# Reading a Minibinder's Interface Through Its Substitutions

The target is an HTH marR-type domain-containing protein.

Target sequence: MTSGLDALFLRRVATRLDRGAAAAVRGRGLTVDQWRMLDLLAGSGPLPMAALCEELSLAGATATRVADRLVAGALAYRSIDDTDRRRVVLGASERGLEVREQLSGEVEQAQTQQIDTLDETDHGRLVRMLGPVAGRADTA

Starting binder: SLEEYDREFRDYQDILYDLYLEFVRSGGFLDDDDDDDYEDDPAYRRFYRYYKRYKAFQFEYIAFRA

In silico complex, binder last:
């Protein structure tokens, strides 16, 4: 028996969470990556594509397609960074912020249902233990 | 003027959102892969025709602000 924490194990957990999130956002015409990009923009404000790729762990071509889909649905827009006029950024539109607010609770609930064998305490412990592995810095 | 562009940009977004929702409500779905062929779907045609116009306007708007 192999020890439990490896890439395949984590991929299986992520896939289950993704299935929950996907089901929650499908009625609004979104994929899970489109939702994640929208959610990130709502929390952070406008970002250049390089930052979107990094934060979402997406290849550049994939991130561009996801962004294009959000723009097509009028949930995001492209504009110029006010502090660097050579830089194009993606931002959540007013409609995008509304959709994110409407869906965020449903997405959270749908994901939690996929791992409902964990209680709230264990869920919190996992997030704290895995946070540094998923990111570089202490998340605030 | 910049104010006229900003107002027109918001108007485009509102109309595009409504058309996109009509497409989704008709059973449409744009996943992250290659587009499926929706060319025979009237809701898709209305949405996509307007989306092309919006993209052209967005490009003009970015160039204006740059």
């Amino acid at each position: 028996m192999t020890s439990g924490l490896d890439a395949l194990f984590l991929r299986r957990v992520a896939t289950r969470l993704d299935r929950g999130a996907a089901a929650a956002v499908r009625g609004r015409g979104l994929t899970v990556d489109q939702w994640r990009m929208l959610d990130l923009l709502a929390g952070s404000g406008p970002l250049p594509m390089a930052a979107l790729c990094e934060e979402l762990s997406l290849a550049g071509a994939t991130a561009t397609r996801v962004a294009d889909r959000l723009v097509a649905g009028a949930l995001a827009y492209r504009s110029i960074d006010d502090t660097d006029r050579r830089r194009v950024v993606l931002g959540a539109s007013e409609r995008g912020l509304e959709v994110r607010e409407q869906l965020s609770g449903e997405v959270e609930q749908a994901q939690t249902q996929q791992i409902d064998t964990l209680d709230e305490t264990d869920h919190g412990r996992l997030v704290r233990m895995l946070g540094p592995v998923a990111g570089r810095a202490d998340t605030a | 003027s910049l104010e006229e562009y900003d107002r027109e940009f918001r108007d485009y977004q509102d109309i595009l959102y409504d058309l996109y929702l009509e497409f989704v409500r008709s059973g449409g779905f744009l996943d992250d892969d290659d587009d499926d062929d929706y060319e025979d779907d009237p809701a898709y045609r209305r949405f996509y025709r307007y989306y092309k116009r919006y993209k052209a306007f967005q490009f003009e708007y970015i160039a204006f602000r740059a």

Every structure and outcome here is a computational prediction, not an experimental measurement.

## Round 1

Does Y20T/Q58V/A66W make the binder less effective at binding the target?

Prediction: Yes, far less effective.

In the starting binder, Y20 hydrogen-bonds to the backbone of target G29 and rests against G73, while binder Q58 bonds to the backbone of target R78. Binder A66 makes little contact. Threonine has less reach than tyrosine, and valine's side chain cannot hydrogen-bond. Either could matter, but the variant has no reliable pose to inspect, and the starting design stays.

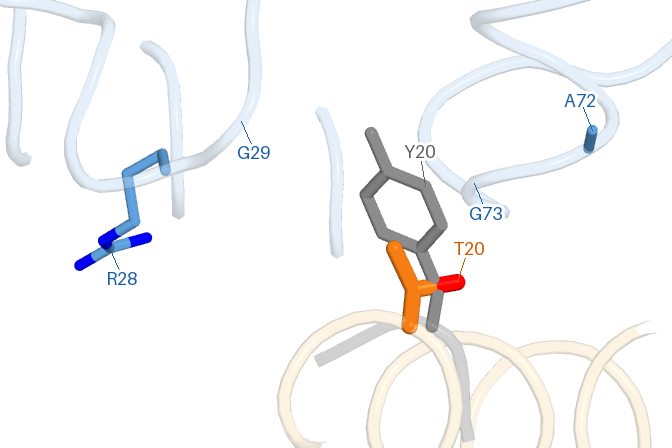
Y20T near target G29 and G73, with the old side chain gray, the new one orange and target residues blue. These views use one predicted model apiece and draw its polar contacts as dashes; some don't hold up in repeat predictions, and the text doesn't count them.

## Round 2

Can you tell whether D31L/Y54L/I62Q affects binding?

Prediction: It seems to: binding weakens sharply.

Binder D31 makes a backbone hydrogen bond with target R69, Y54 leans on target V71, and I62 lies against target R78 and I80. Shrinking one packing residue and making another polar may loosen the second helix's hold. The variant cannot be placed with confidence, so the blame stays unassigned.

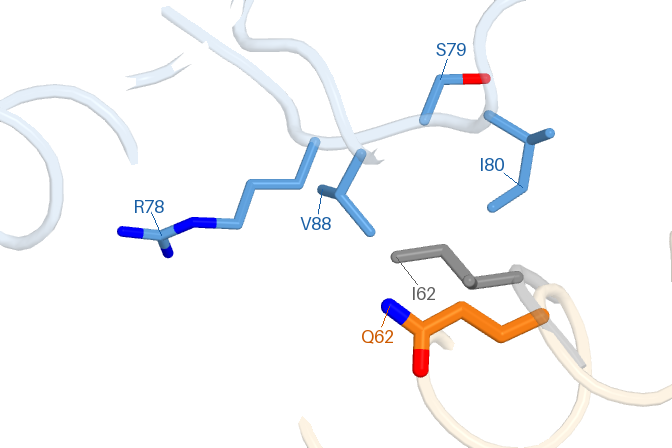
I62Q beside target R78, I80 and V88, with the variant laid onto the earlier pose.

## Round 3

Would L16Q/Y20I/Y51F hurt how this binder sticks to the target?

Prediction: Yes, it is expected to hurt badly.

Binder L16, Y20 and Y51 together cover the target from V71 to A74, a stretch of small, nonpolar residues. Polar glutamine plausibly suits that surface poorly, and isoleucine lacks tyrosine's flat face. No dependable pose emerges to separate these effects.

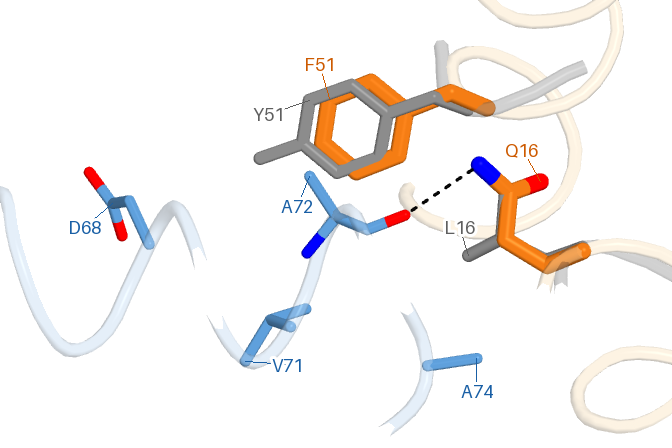
L16Q and Y51F with target V71, A72 and A74.

## Round 4

Does Q13Y/R65H render the binder less effective?

Prediction: Yes, less effective.

Binder Q13 only grazes the target, whereas Y13 settles against target A74, Y77 and S93. At binder position 65, however, histidine keeps just the backbone hydrogen bond to target R85, giving up arginine's salt bridge to D82 and hydrogen bond to S79. That loss probably outweighs the added packing. We still hold the starting design.

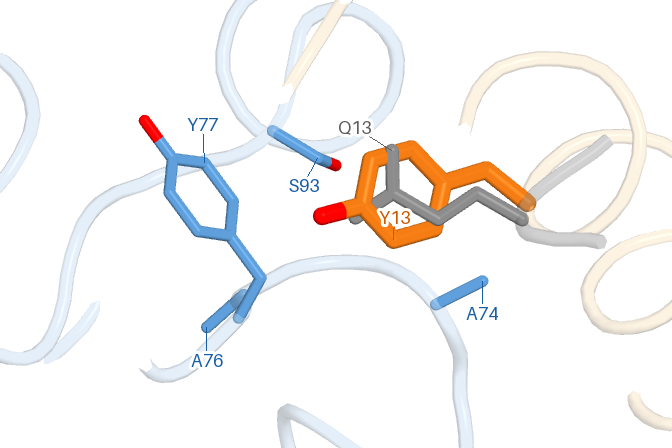
Q13Y among target A74, Y77 and S93.

## Round 5

Does F9H/Y20F affect how the binder binds?

Prediction: It seems to: binding improves greatly.

Binder H9 lies against target Y77, as phenylalanine did. Binder F20 loses the hydroxyl's bond to the backbone of target G29 but presses on G29 and G73. Elsewhere, binder R65 loses its hydrogen bond to target S79. These contacts do not explain so large a gain. Both substitutions go forward in the best design so far.

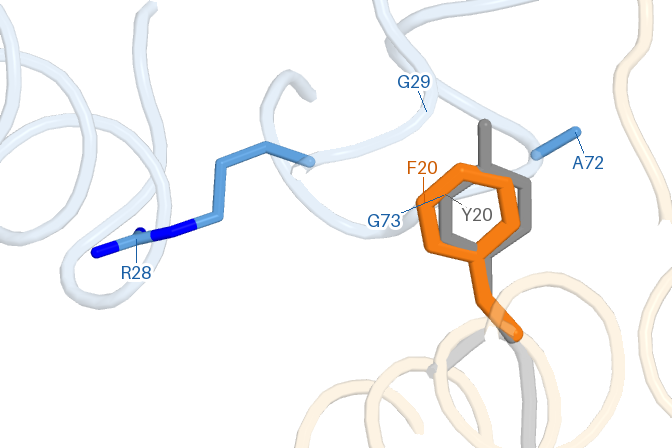
Y20F beside target G29 and G73.

## Round 6

Would D33N/Y51R/R65F hurt the binder's grip?

Prediction: Yes, it should hurt severely.

Binder D33 hardly reaches target R65, but binder Y51 covers target V71 and A72, an unpromising place for arginine's charge. The binder's own R65 pairs with target D82, which phenylalanine cannot do. Either mismatch could contribute, though there is no trustworthy pose to check.

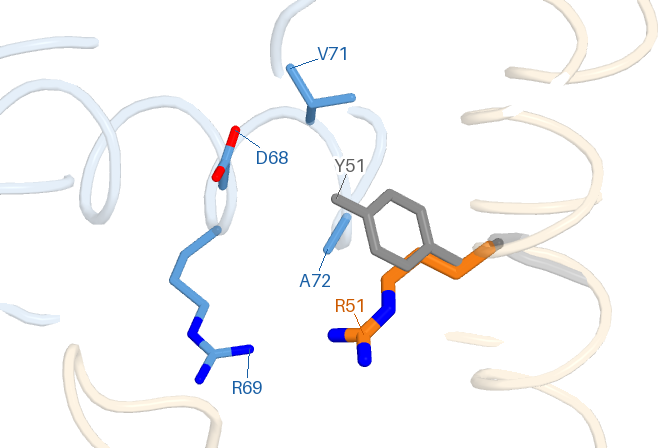
Y51R near target D68, R69, V71 and A72.

## Round 7

Does Q13R leave the binder less effective at binding?

Prediction: No, more effective.

Where glutamine made only glancing contact, binder R13 lies against target Y77. Arginine's long chain and flat, charged tip suit an aromatic neighbour, which may explain the gain. The second helix also adjusts: binder Y61 and I62 meet target S79, and binder R65 regains its hydrogen bond there, while Q58 loses its bond to target R78. Q13R is carried forward.

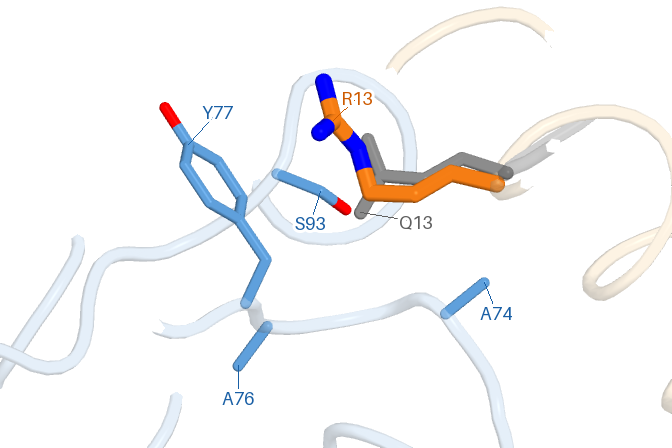
Q13R with target A74, Y77 and S93.

## Round 8

Can you tell whether L16K/Y17W/F29Q changes binding?

Prediction: It seems to: binding becomes much weaker.

Binder L16 covers target A72 and A74, Y17 meets target L75 and R95, and F29 nestles against target R26, G29, L30 and T31. The substitutions bring charge, bulk and polarity, respectively, to these packing sites. Any might be disruptive, and the variant finds no convincing pose.

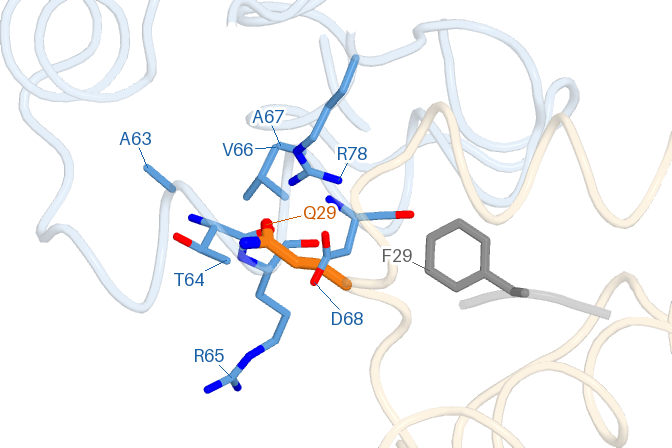
F29Q with target A63 through D68 and R78, the variant laid onto the earlier pose.

## Round 9

Would F20Y hurt how the binder sticks?

Prediction: No, likely no real effect.

Tyrosine restores the hydrogen bond to the backbone of target G29 and still touches G73. Perhaps the bond only repays the cost of taking the hydroxyl out of water. This reversal also suggests that F9H mattered more in round 5, although Q13R has since changed the background. Binder F20 stays.

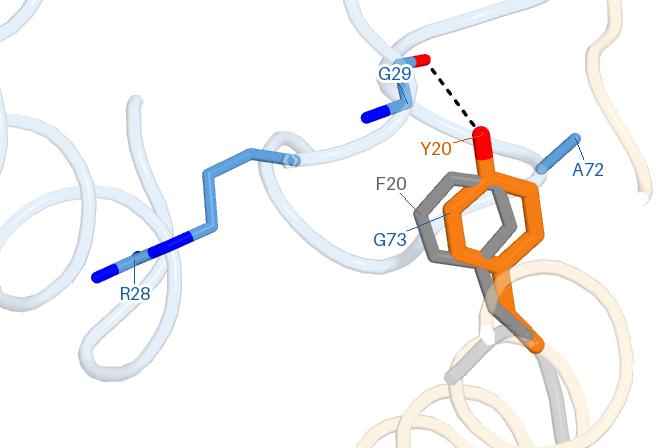
F20Y next to target G29 and G73.

## Round 10

Does D36E/F47W/Q58E make the binder less effective?

Prediction: No, it should be more effective.

Binder W47 keeps phenylalanine's contact with target A72 and adds a hydrogen bond to its backbone, something the indole NH allows. Binder E58 turns a marginal contact into a salt bridge with target R78. Position 36 has no lasting contact before or after.

The new bonds plausibly outweigh the costs: binder K55 now sits near the like charge of target R78, Y51 leaves target V71, and I62 leaves target I80. No substitution is isolated, and all three join the best design so far.

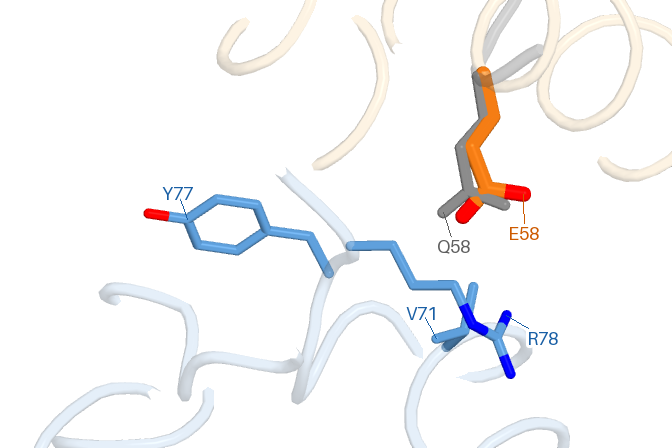
Q58E with target V71, Y77 and R78.

## Round 11

Does I62Y have any effect on binding?

Prediction: It seems to: binding weakens greatly.

Binder I62 fits against target R78 and S79, whereas tyrosine meets Y77 in a shifted pose. Binder H9 and R13 both lose target Y77, with R13 moving to target E94 and R95, and binder F29 leaves target R26. The ring may be too bulky for the original fit against this strand.

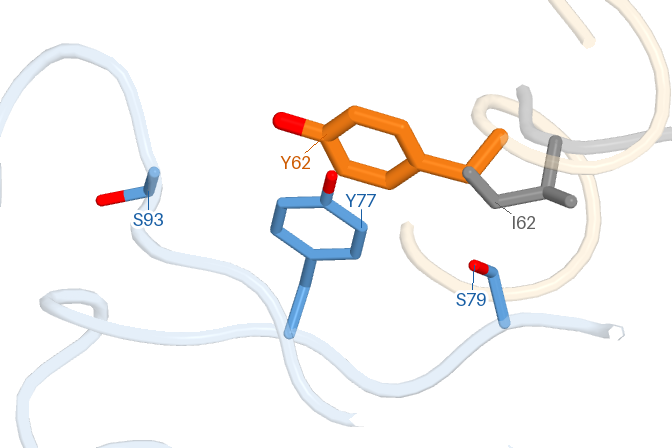
I62Y near target Y77, S79 and S93, with the old binder laid onto the new pose.

## Round 12

Would E58Y hurt the binder's hold on the target?

Prediction: Yes, it is expected to hurt a great deal.

The salt bridge to target R78 disappears, and binder Y58 instead touches target Y77 and makes a backbone hydrogen bond with S79. The binder shifts: its D6 and R10 reach target E94, but H9 and R13 leave target Y77, and V24 leaves target G29. Lost charge pairing and added bulk may both contribute.

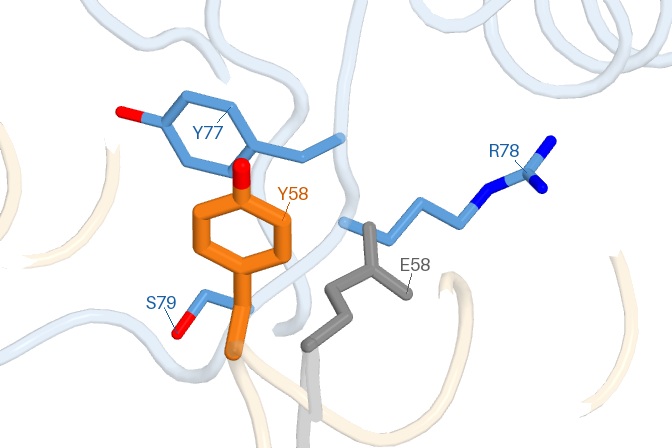
E58Y beside target Y77, R78 and S79, with the old binder laid onto the new pose.

## Round 13

Does D32Q/Y54M render the binder less effective?

Prediction: Yes, much less effective.

By now binder D32 only brushes target R65 and R69, and Y54 only brushes target V71 and Y77. Neither replacement holds a contact. Yet the pose moves, separating binder H9 from target Y77 and binder R65 from target S79 and D82. Such faint original contacts do not explain this; the old residues might support the binder's own shape.

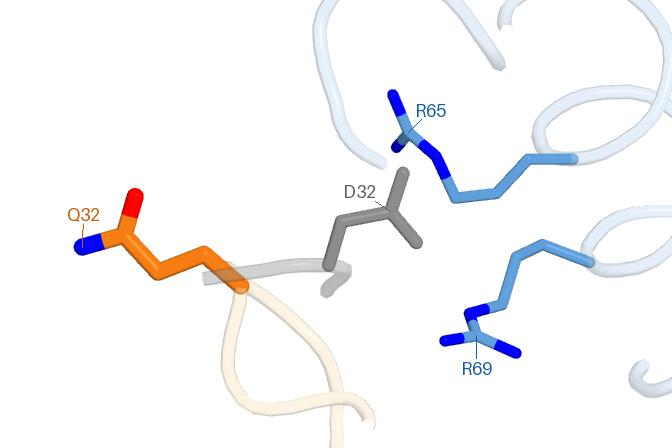
D32Q with target R65 and R69.

## Round 14

Can you tell whether L30N affects binding?

Prediction: It doesn't appear to.

Binder L30 rests on target R69, while asparagine makes no consistent contact. The loop rearranges: binder F29 leaves target R26, G29 and L30 for R69, and binder D31 forms a salt bridge with that arginine. Binder F20 also gains target A72. The exchanges may roughly cancel, and the binder keeps L30.

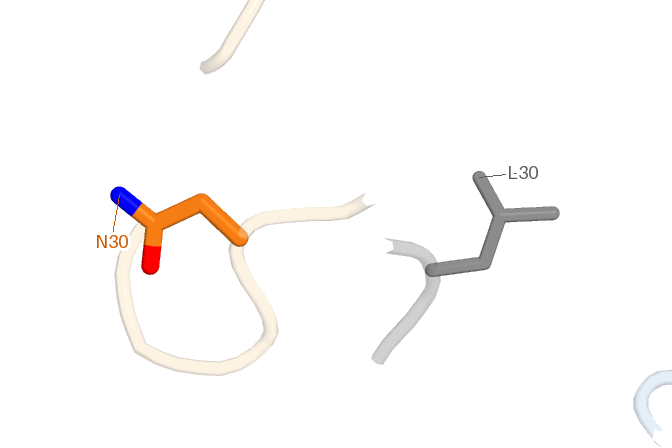
L30N, with the old binder laid onto the new pose and no target residue close enough to draw.

## Round 15

Would R65E hurt how this binder sticks?

Prediction: Yes, it should hurt badly.

Binder R65 hydrogen-bonds to target S79, lies along I80, pairs with D82 and makes a backbone bond with R85. Glutamate merely skims R85. Binder Y61 and A66 lose contacts too, despite small gains at E58 and I62. A shorter, negative side chain is probably a poor partner for acidic target D82.

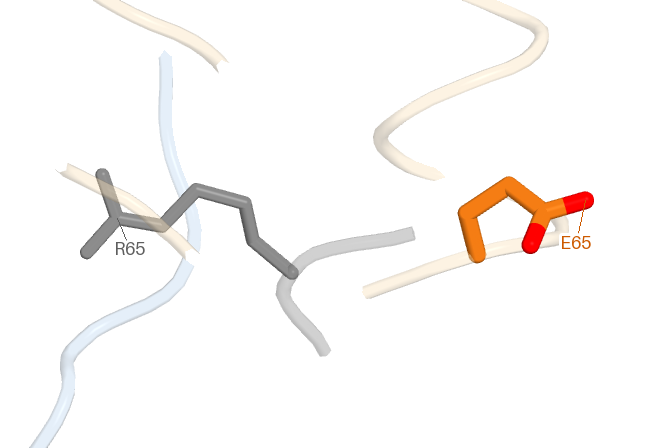
R65E, with the old binder laid onto the new pose and no target residue within drawing range.

## Round 16

Does F20H make the binder less effective at binding?

Prediction: No; about equally effective.

Histidine sits against target G73 just as phenylalanine does, suggesting that a flat ring is what counts here. In the loop, binder D33 gains a salt bridge with target R65 and D34 a backbone bond with target R69, without net benefit. Binder F20 is retained.

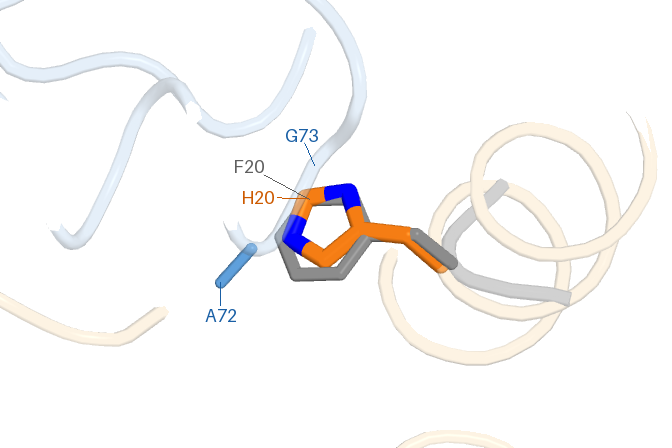
F20H beside target A72 and G73.

## Round 17

Does F20I/D31L/Y61L affect how the binder binds?

Prediction: It seems to: binding weakens drastically.

The binder loses the rings that cover target G73 and S79, along with D31, which only grazes target T31 and R69. No reliable pose results. Isoleucine at position 20 and leucine at 31 both appeared in earlier setbacks, but never alone, so neither can be singled out.

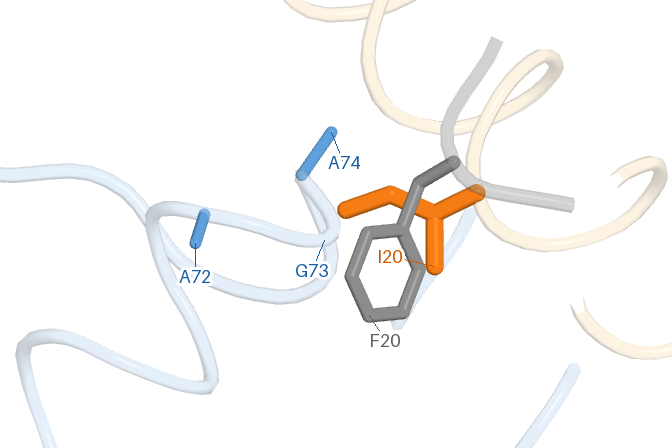
F20I near target A72, G73 and A74, with the variant laid onto the earlier pose.

## What the target wants

The best design overall comes from round 10. It carries F9H/Q13R/Y20F/D36E/F47W/Q58E and is predicted to bind far better than the start, with a confidently modelled interface.

Final binder: SLEEYDREHRDYRDILYDLFLEFVRSGGFLDDDDDEDYEDDPAYRRWYRYYKRYKAFEFEYIAFRA

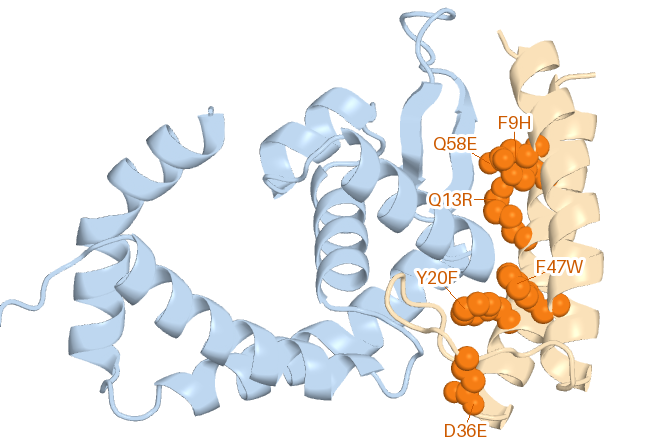
The whole final complex, with the target pale blue, the binder pale orange and side chains that differ from the start as orange spheres.

On the binder's first helix, the predictions favor H9 and R13 against target Y77, and a ring at position 20 over target G73, where phenylalanine, tyrosine and histidine fare alike. The best design also retains nonpolar L16 on target A72 and A74, acidic D14 and aromatic Y17 at target R95, and loop residue F29 near target G29, though none is tested alone.

On the second helix, they favor arginine at 65 for target D82, glutamate at 58 for target R78, and compact isoleucine at 62. Tryptophan at 47, bonded to the backbone of target A72, belongs to a favorable combination.

They argue against reversing the charge at binder position 65, placing tyrosine at 58 or 62, or replacing several packing residues at once. Binder position 30 tolerates asparagine, but sparse contact is no guarantee that a residue can be changed freely, as D32Q/Y54M shows.